The target is a PqqD family protein from an unclassified Microbacterium, possibly a single domain of it.

Target sequence: MTAGFRVTDRVGVIDEGEVLYAATLPRGPIVVLEGTAALVWREACSGPADTLVERITPLVDAGSIDIAGSVTTFMEDLVARGLLERT

Starting nanobody, numbered sequentially along the chain: QVQLVESGGGLVQAGDSLTLSCAASGRTLLISTMGWFRQHPGKEREFVASINLSSKKTYYADSVKGRFTISRDDVKNMVYLQMNSLKPEDTAVYYCAATLYSITPPREEDYDYWGQGTQVTVSS

Folding the sequences together gives this model.
């Protein structure tokens, strides 16, 4: 059984490759995701949650930064803002 | 958890320069924007400057444009505020702040992480 994330029903997304824009419609603020943030969003929405950190890790050069913790905090905030929801 | 630690505050004379530093540590991979706010005695905090860590775009409050410069050292994970031509009215506690999102310009309520503040006092 695979848990994941999906874009919340009232949220519009424009993915322009280098940059991803998301907003709660019709009048929520536009959130701009660039670089690693856009990468994490795309991976979260296109694959299982339990492999998300594993899939992100080879794609970033984080040095000693806690990748797993950073991704977890970011995903929690995206859900709290109502942009993504857990499936 | 992101921790922000300011340094570089102190007592200076009007006309002097001072550089504030902010060190970010912890879960910093996805921080989008860092900035500075200040709080004058008895007043609400006000925006000073911010920098988007990806685009390097900077924003300044009108009261500091031309005198203050915000910059980033990506290798050291540091943000600096160079304050030139300081005036007594620049006296305040200066706070470093960070947020996960590029909302331009971010309001105070958009910032998720805050430092403890560093005192800057400018005597006439």
């Amino acid at each position: 059984m695979t848990a994941g994330f999906r874009v919340t029903d009232r949220v519009g997304v424009i993915d322009e490759g280098e940059v991803l824009y998301a907003a709660t419609l019709p009048r929520g603020p536009i959130v701009v995701l660039e670089g690693t943030a856009a990468l994490v969003w795309r991976e979260a929405c296109s694959g299982p949650a339990d492999t998300l950190v594993e899939r992100i890790t080879p794609l970033v050069d984080a040095g000693s930064i806690d990748i797993a913790g950073s991704v977890t905090t970011f995903m929690e905030d995206l859900v709290a803002r109502g942009l993504l929801e857990r499936t | 958890q992101v921790q922000l630690v300011e340094s570089g505050g102190g007592l200076v004379q009007a006309g002097d320069s001072l550089t504030l530093s902010c060190a970010a540590s912890g879960r910093t991979l996805l921080i989008s924007t860092m900035g500075w706010f200040r709080q004058h005695p008895g007043k609400e905090r006000e925006f000073v400057a911010s920098i988007n860590l990806s685009s390097k775009k900077t924003y300044y409050a009108d009261s500091v444009k031309g005198r203050f410069t915000i910059s980033r050292d990506d290798v050291k994970n540091m943000v600096y505020l160079q304050m030139n031509s300081l005036k007594p009215e620049d006296t305040a506690v200066y706070y470093c702040a960070a947020t996960l999102y590029s909302i331009t310009p971010p309001r105070e309520e958009d910032y998720d992480y805050w430092g403890q503040g560093t005192q800057v006092t400018v005597s006439s």

Every structure and outcome here is a computer prediction, with nothing measured in a lab.

## Design 1: R27S and Y101W

With R27S in the nanobody's CDR1 loop and Y101W in CDR3, the modelled interaction gets weaker. Serine still lies against the target's G69 and S70 and finds new hydrogen bonds to D66 and S70, but loses arginine's bond to T73. Tryptophan keeps tyrosine's contacts with target V31, L33, F74, D77, L78 and R81. The contacts don't single out a cause, and neither replacement is kept.

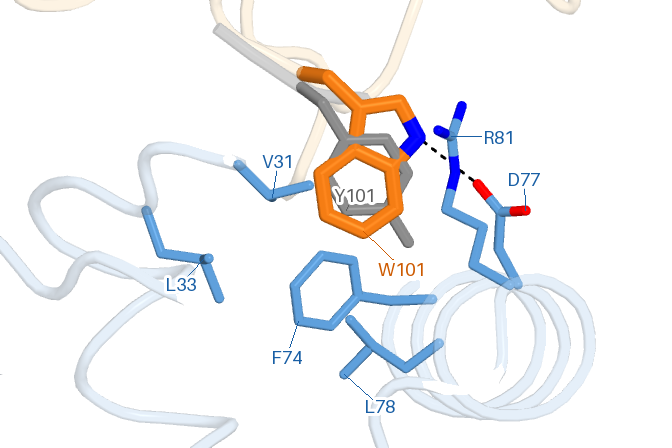
Y101W among target V31, L33, F74, D77, L78 and R81, with the old side chain gray, the new one orange and the target blue. In every panel, a dashed line is a polar contact in that particular model; a bond that most other predictions lack is treated as absent in the text.

## Design 2: G26A and L29W

Pairing G26A with L29W, both in CDR1, makes the modelled interaction much weaker. In the parent sequence, G26 only grazes target I65, while L29 nestles against T36, I67 and S70. The variant has no reliable predicted placement on the target. Tryptophan may be too bulky here, though losing glycine's flexibility could also matter.

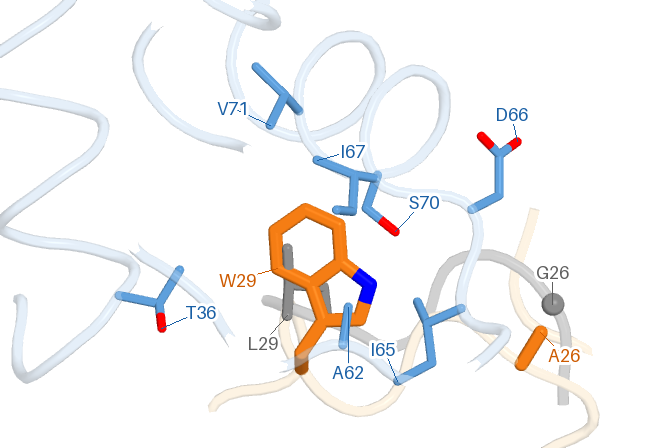
L29W and G26A laid onto the parent's pose, near target T36, I65, I67 and S70.

## Design 3: L29W and S55T

L29W now comes with S55T in CDR2, and again the modelled interaction weakens sharply. No convincing complex emerges. Since S55 only brushes target E34 and threonine is a modest change, suspicion falls on the tryptophan shared with the previous design.

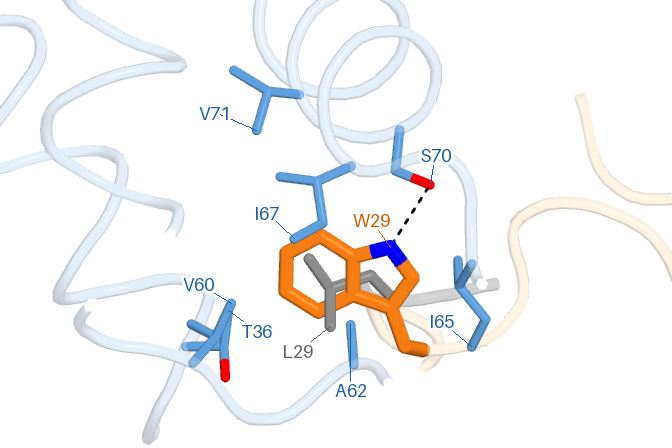
L29W beside target T36, I65, I67 and S70.

## Design 4: I103N

The CDR3 replacement I103N strengthens the modelled interaction. Like isoleucine, asparagine hardly reaches target I30, so its own contacts explain little. Elsewhere, the nanobody's T28 gains a backbone hydrogen bond to target S70, and its S102 settles against E34, which suggests an indirect effect. N103 joins the parent sequence.

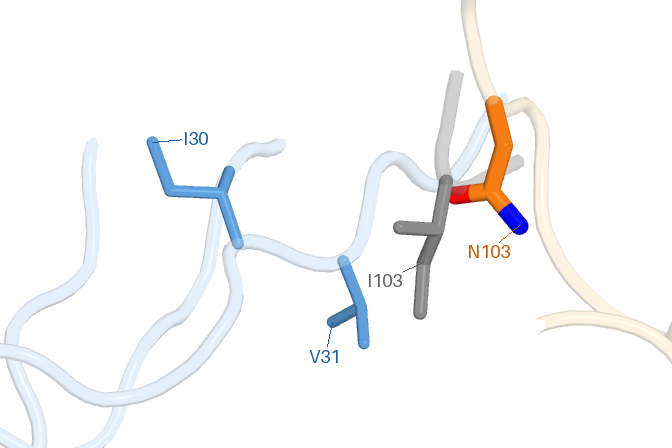
I103N next to target I30 and V31.

## Design 5: G26E and L29I

G26E and L29I together leave the modelled interaction far weaker. The nanobody no longer has a trustworthy pose. Isoleucine matches leucine in size but branches closer to the backbone, which may fit poorly against target T36, I67 and S70. The new charge at position 26 could also be responsible.

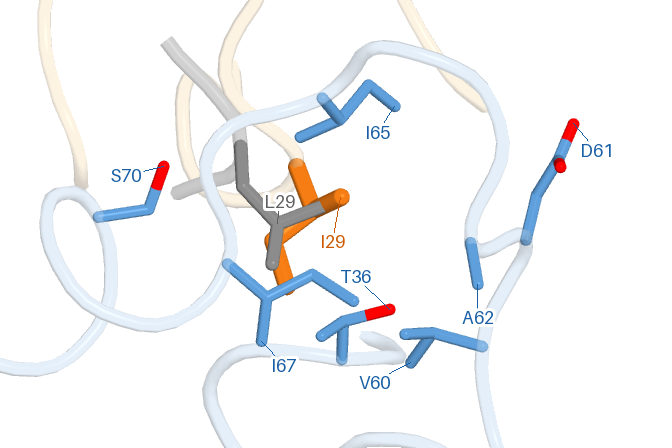
L29I facing target T36, I65, I67 and S70.

## Design 6: T28L and L29G

The modelled interaction gets much weaker with the adjacent CDR1 replacements T28L and L29G. Both positions lose their backbone hydrogen bonds to target S70, and glycine has no side chain to rest on T36 and I67. The neighbours suffer too: R27 lets go of target S70 and T73, and L30 of A37. The loop appears to loosen as a unit.

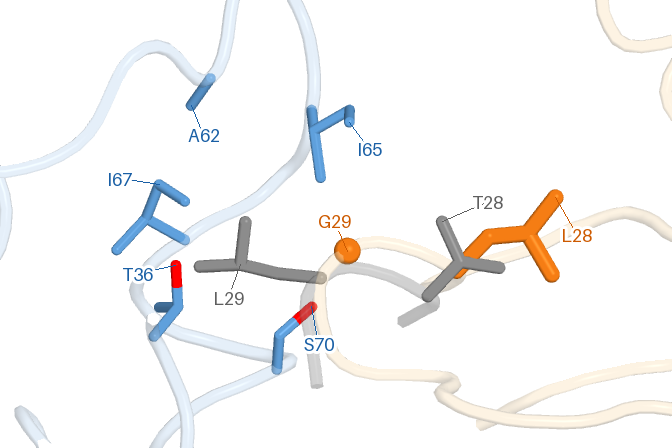
L29G and T28L near target T36, I67 and S70.

## Design 7: R27K and S55E

Combining R27K in CDR1 with S55E in CDR2 weakens the modelled interaction. Lysine preserves the charge and the contact with target G69 and S70, but not the hydrogen bond that arginine's longer, forked side chain makes to T73. Glutamate, meanwhile, puts a negative charge near the target's E18 and E34. Either could account for the loss.

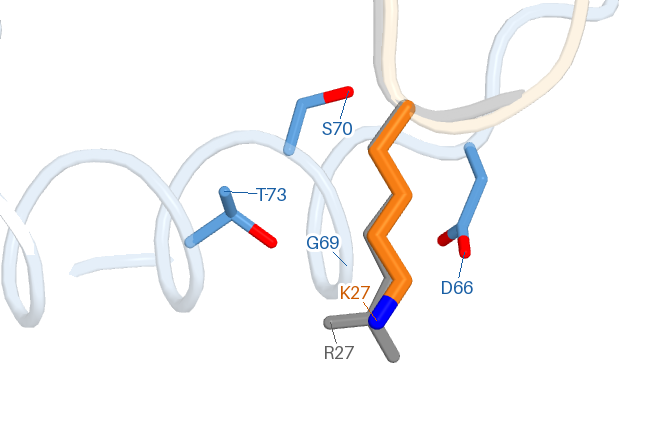
R27K alongside target D66, G69, S70 and T73.

## Design 8: Y101V

Y101V on its own gives a weaker modelled interaction. The CDR3 tyrosine spans from V31 and L33 on a target strand to F74, D77, L78 and R81 on a helix, hydrogen bonding to D77. Valine reaches only V31, L33 and R81. The site seems to need a ring large enough to cover its hydrophobic floor, so tyrosine stays.

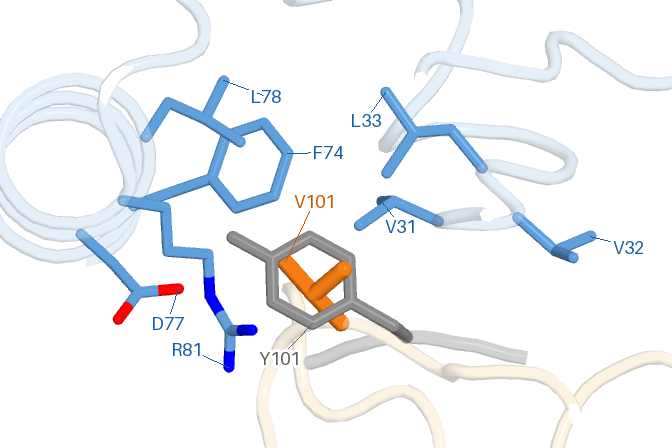
Y101V among target V31, L33, F74, D77, L78 and R81.

## Design 9: L29F

When L29F is the only replacement, the modelled interaction becomes far weaker. Leucine's seat on target T36, I67 and S70 gives way to an uncertain pose, and this time no second change can share the blame. With tryptophan, isoleucine and glycine also appearing only in much poorer designs, the site probably selects for leucine's particular size and shape.

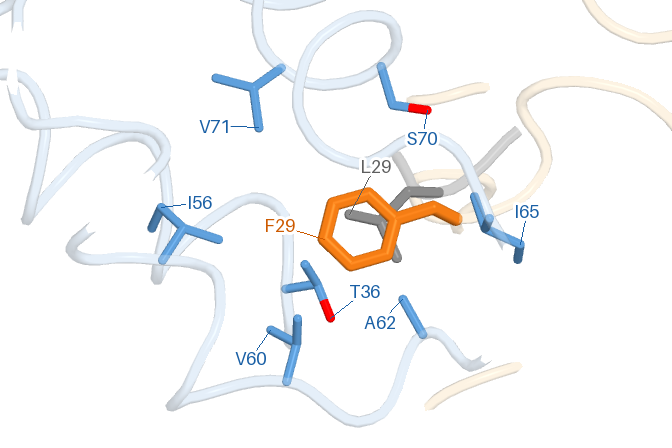
L29F near target T36, A62, I65 and S70.

## Design 10: S102Y and D112Y

Two CDR3 replacements, S102Y and D112Y, weaken the modelled interaction greatly. Locally, little looks amiss. Y102 retains serine's backbone pairing with target V32 and a hydrogen bond to E34, while Y112 bonds to D77 and R81, where aspartate only skimmed R81.

Over in CDR1, however, T28 and L29 lose their backbone hydrogen bonds to target S70, although R27 gains a salt bridge to D66. The added bulk may shift the whole nanobody, a reminder that new contacts need not mean a better fit.

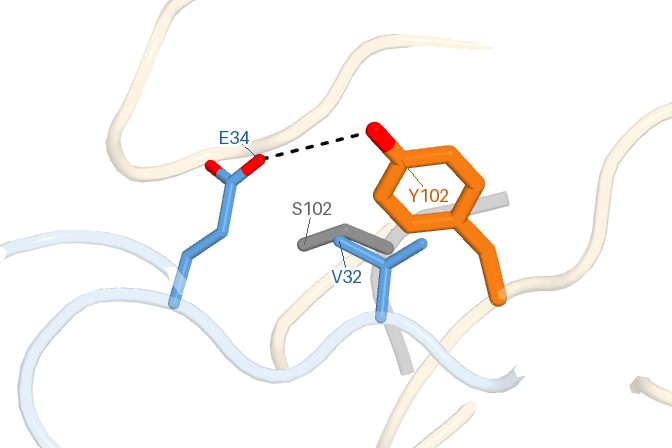
S102Y beside target V32 and E34.

## Design 11: T28S

Trimming off a methyl group with T28S makes the modelled interaction weaker. The backbone hydrogen bond to target S70 survives, so the contacts offer no explanation. Threonine's branched side chain may help hold CDR1 in shape, and it remains in the parent sequence.

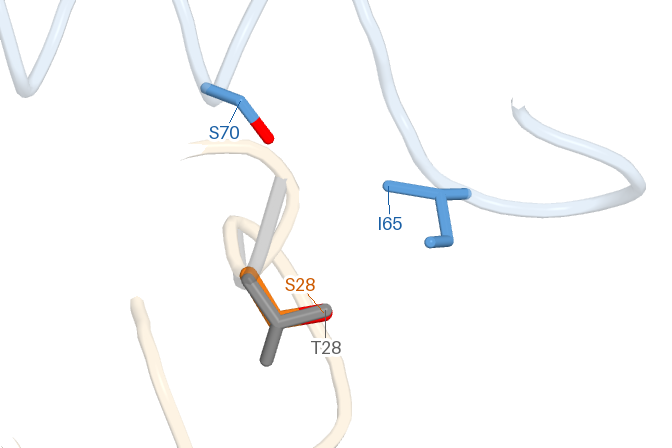
T28S near target I65 and S70.

## Design 12: Y101E and S102D

A far weaker modelled interaction follows from Y101E and S102D, and the complex cannot be placed with confidence. In the parent sequence, these CDR3 residues cover the hydrophobic patch around target L33 and F74 and hydrogen bond to D77 and E34. Removing the ring while bringing negative charges toward those acidic residues is a plausible cause.

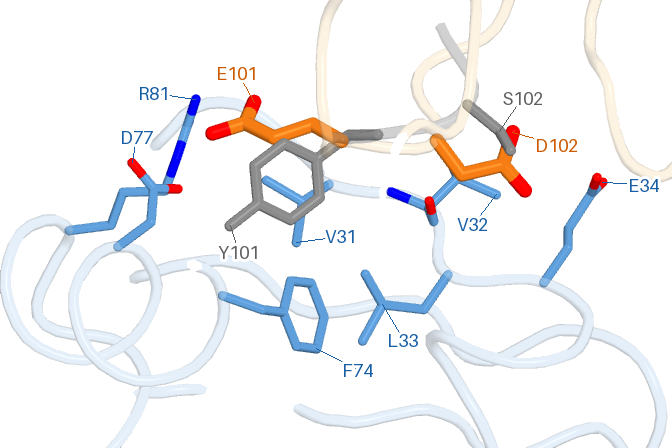
Y101E and S102D laid onto the parent's pose, near target L33, E34, F74 and D77.

## Design 13: T28H and S102R

With T28H in CDR1 and S102R in CDR3, the modelled interaction drops steeply. Arginine might seem a natural partner for target E34, yet no dependable pose results. Both replacements enlarge residues involved in backbone hydrogen bonds, to target S70 and V32 respectively, where room may be limited. Their effects can't be separated.

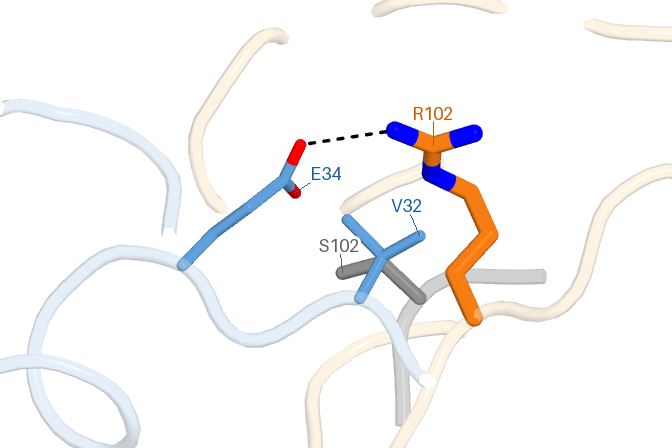
S102R next to target V32 and E34.

## Design 14: S32N and L100Y

The modelled interaction gets stronger with S32N in CDR1 and L100Y in CDR3. Tyrosine lies on target F74 and D77 as leucine did, perhaps offering F74 a broader, aromatic surface. Asparagine just reaches target E34, where serine had no steady contact.

The nanobody's N103 now leans on target V31, while the contacts from T28 to S70, L29 to T36 and Y101 to D77 are reduced. Neither replacement can be credited alone, and both enter the parent sequence.

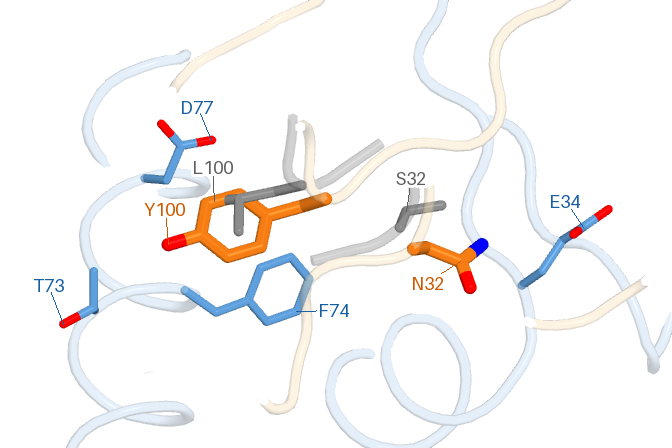
L100Y and S32N with target E34, T73, F74 and D77.

## Design 15: S54L

Introducing S54L in CDR2 yields a stronger modelled interaction. Leucine, like serine, sits at the fringe of target E34 and G35, so direct contact doesn't account for the gain. In CDR3, S102 trades its packing against target V32 for a hydrogen bond to that residue's backbone, hinting at a small readjustment. L54 is carried forward.

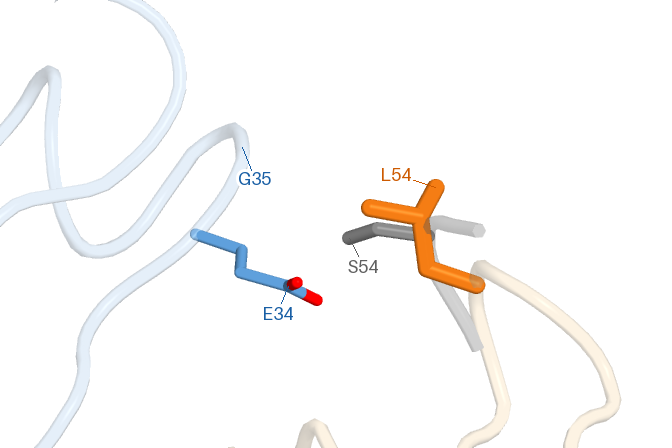
S54L beside target E34 and G35.

## Design 16: S102A and D112N

S102A and D112N, both in CDR3, make the modelled interaction stronger. Alanine gives up serine's extra hydrogen bond to target V32, but keeps the backbone pairing and fits against both V32 and E34.

In the parent sequence, D112 forms a salt bridge with target R81 while sitting close to the like-charged D77. Neutral asparagine gives up the bridge and hydrogen bonds to D77 instead. Relief of that repulsion may help, though alanine's fit could matter as much. Both replacements are kept.

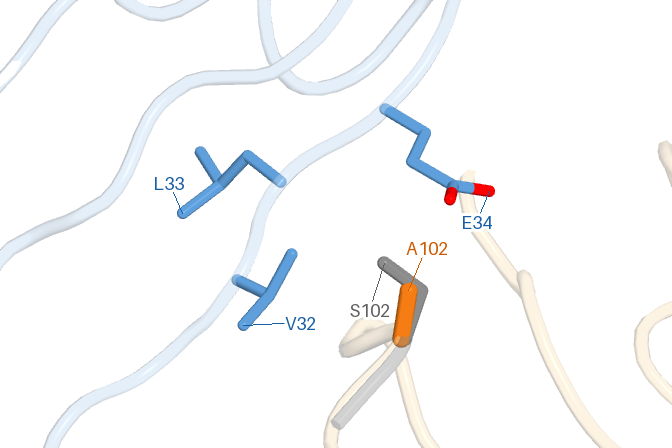
S102A against target V32, L33 and E34.

## What this target wants

The best design carries S32N, S54L, L100Y, S102A, I103N and D112N, and its modelled interaction is far stronger than the starting nanobody's, with a confidently predicted interface.

Final sequence: QVQLVESGGGLVQAGDSLTLSCAASGRTLLINTMGWFRQHPGKEREFVASINLLSKKTYYADSVKGRFTISRDDVKNMVYLQMNSLKPEDTAVYYCAATYYANTPPREEDYNYWGQGTQVTVSS

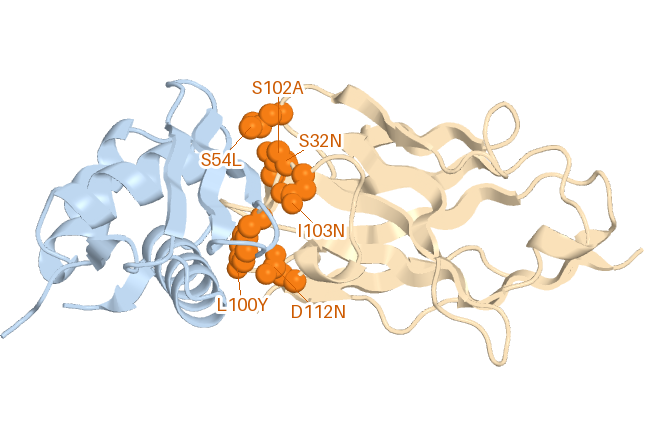
The final complex, with the target pale blue, the nanobody pale orange and the side chains changed from the start as orange spheres.

In CDR1, the predictions favor leaving the starting residues at positions 27 to 30. R27 reaches target D66 and T73, threonine is preferred at 28, and L29 sits against A62, I67 and S70. L30, never varied, covers target T36, A37, V71 and F74.

In CDR3, they favor a large aromatic at 101, with tyrosine bridging the target's strand and helix and bonding to D77. The best design adds a second tyrosine at 100 against F74, a small residue at 102 that pairs with the V32 backbone, and a neutral amide at 112 beside D77. Asparagine is favored at 103, where it ends up bonding to the backbone of target I30 and V32. In CDR2, leucine at 54 helps for reasons that remain unclear.

The predictions argue against replacing L29 or shrinking Y101. Less certainly, since these changes came in pairs, they also discourage bulky side chains at 28 and 102 and new negative charges near the target's E18, E34 and D77.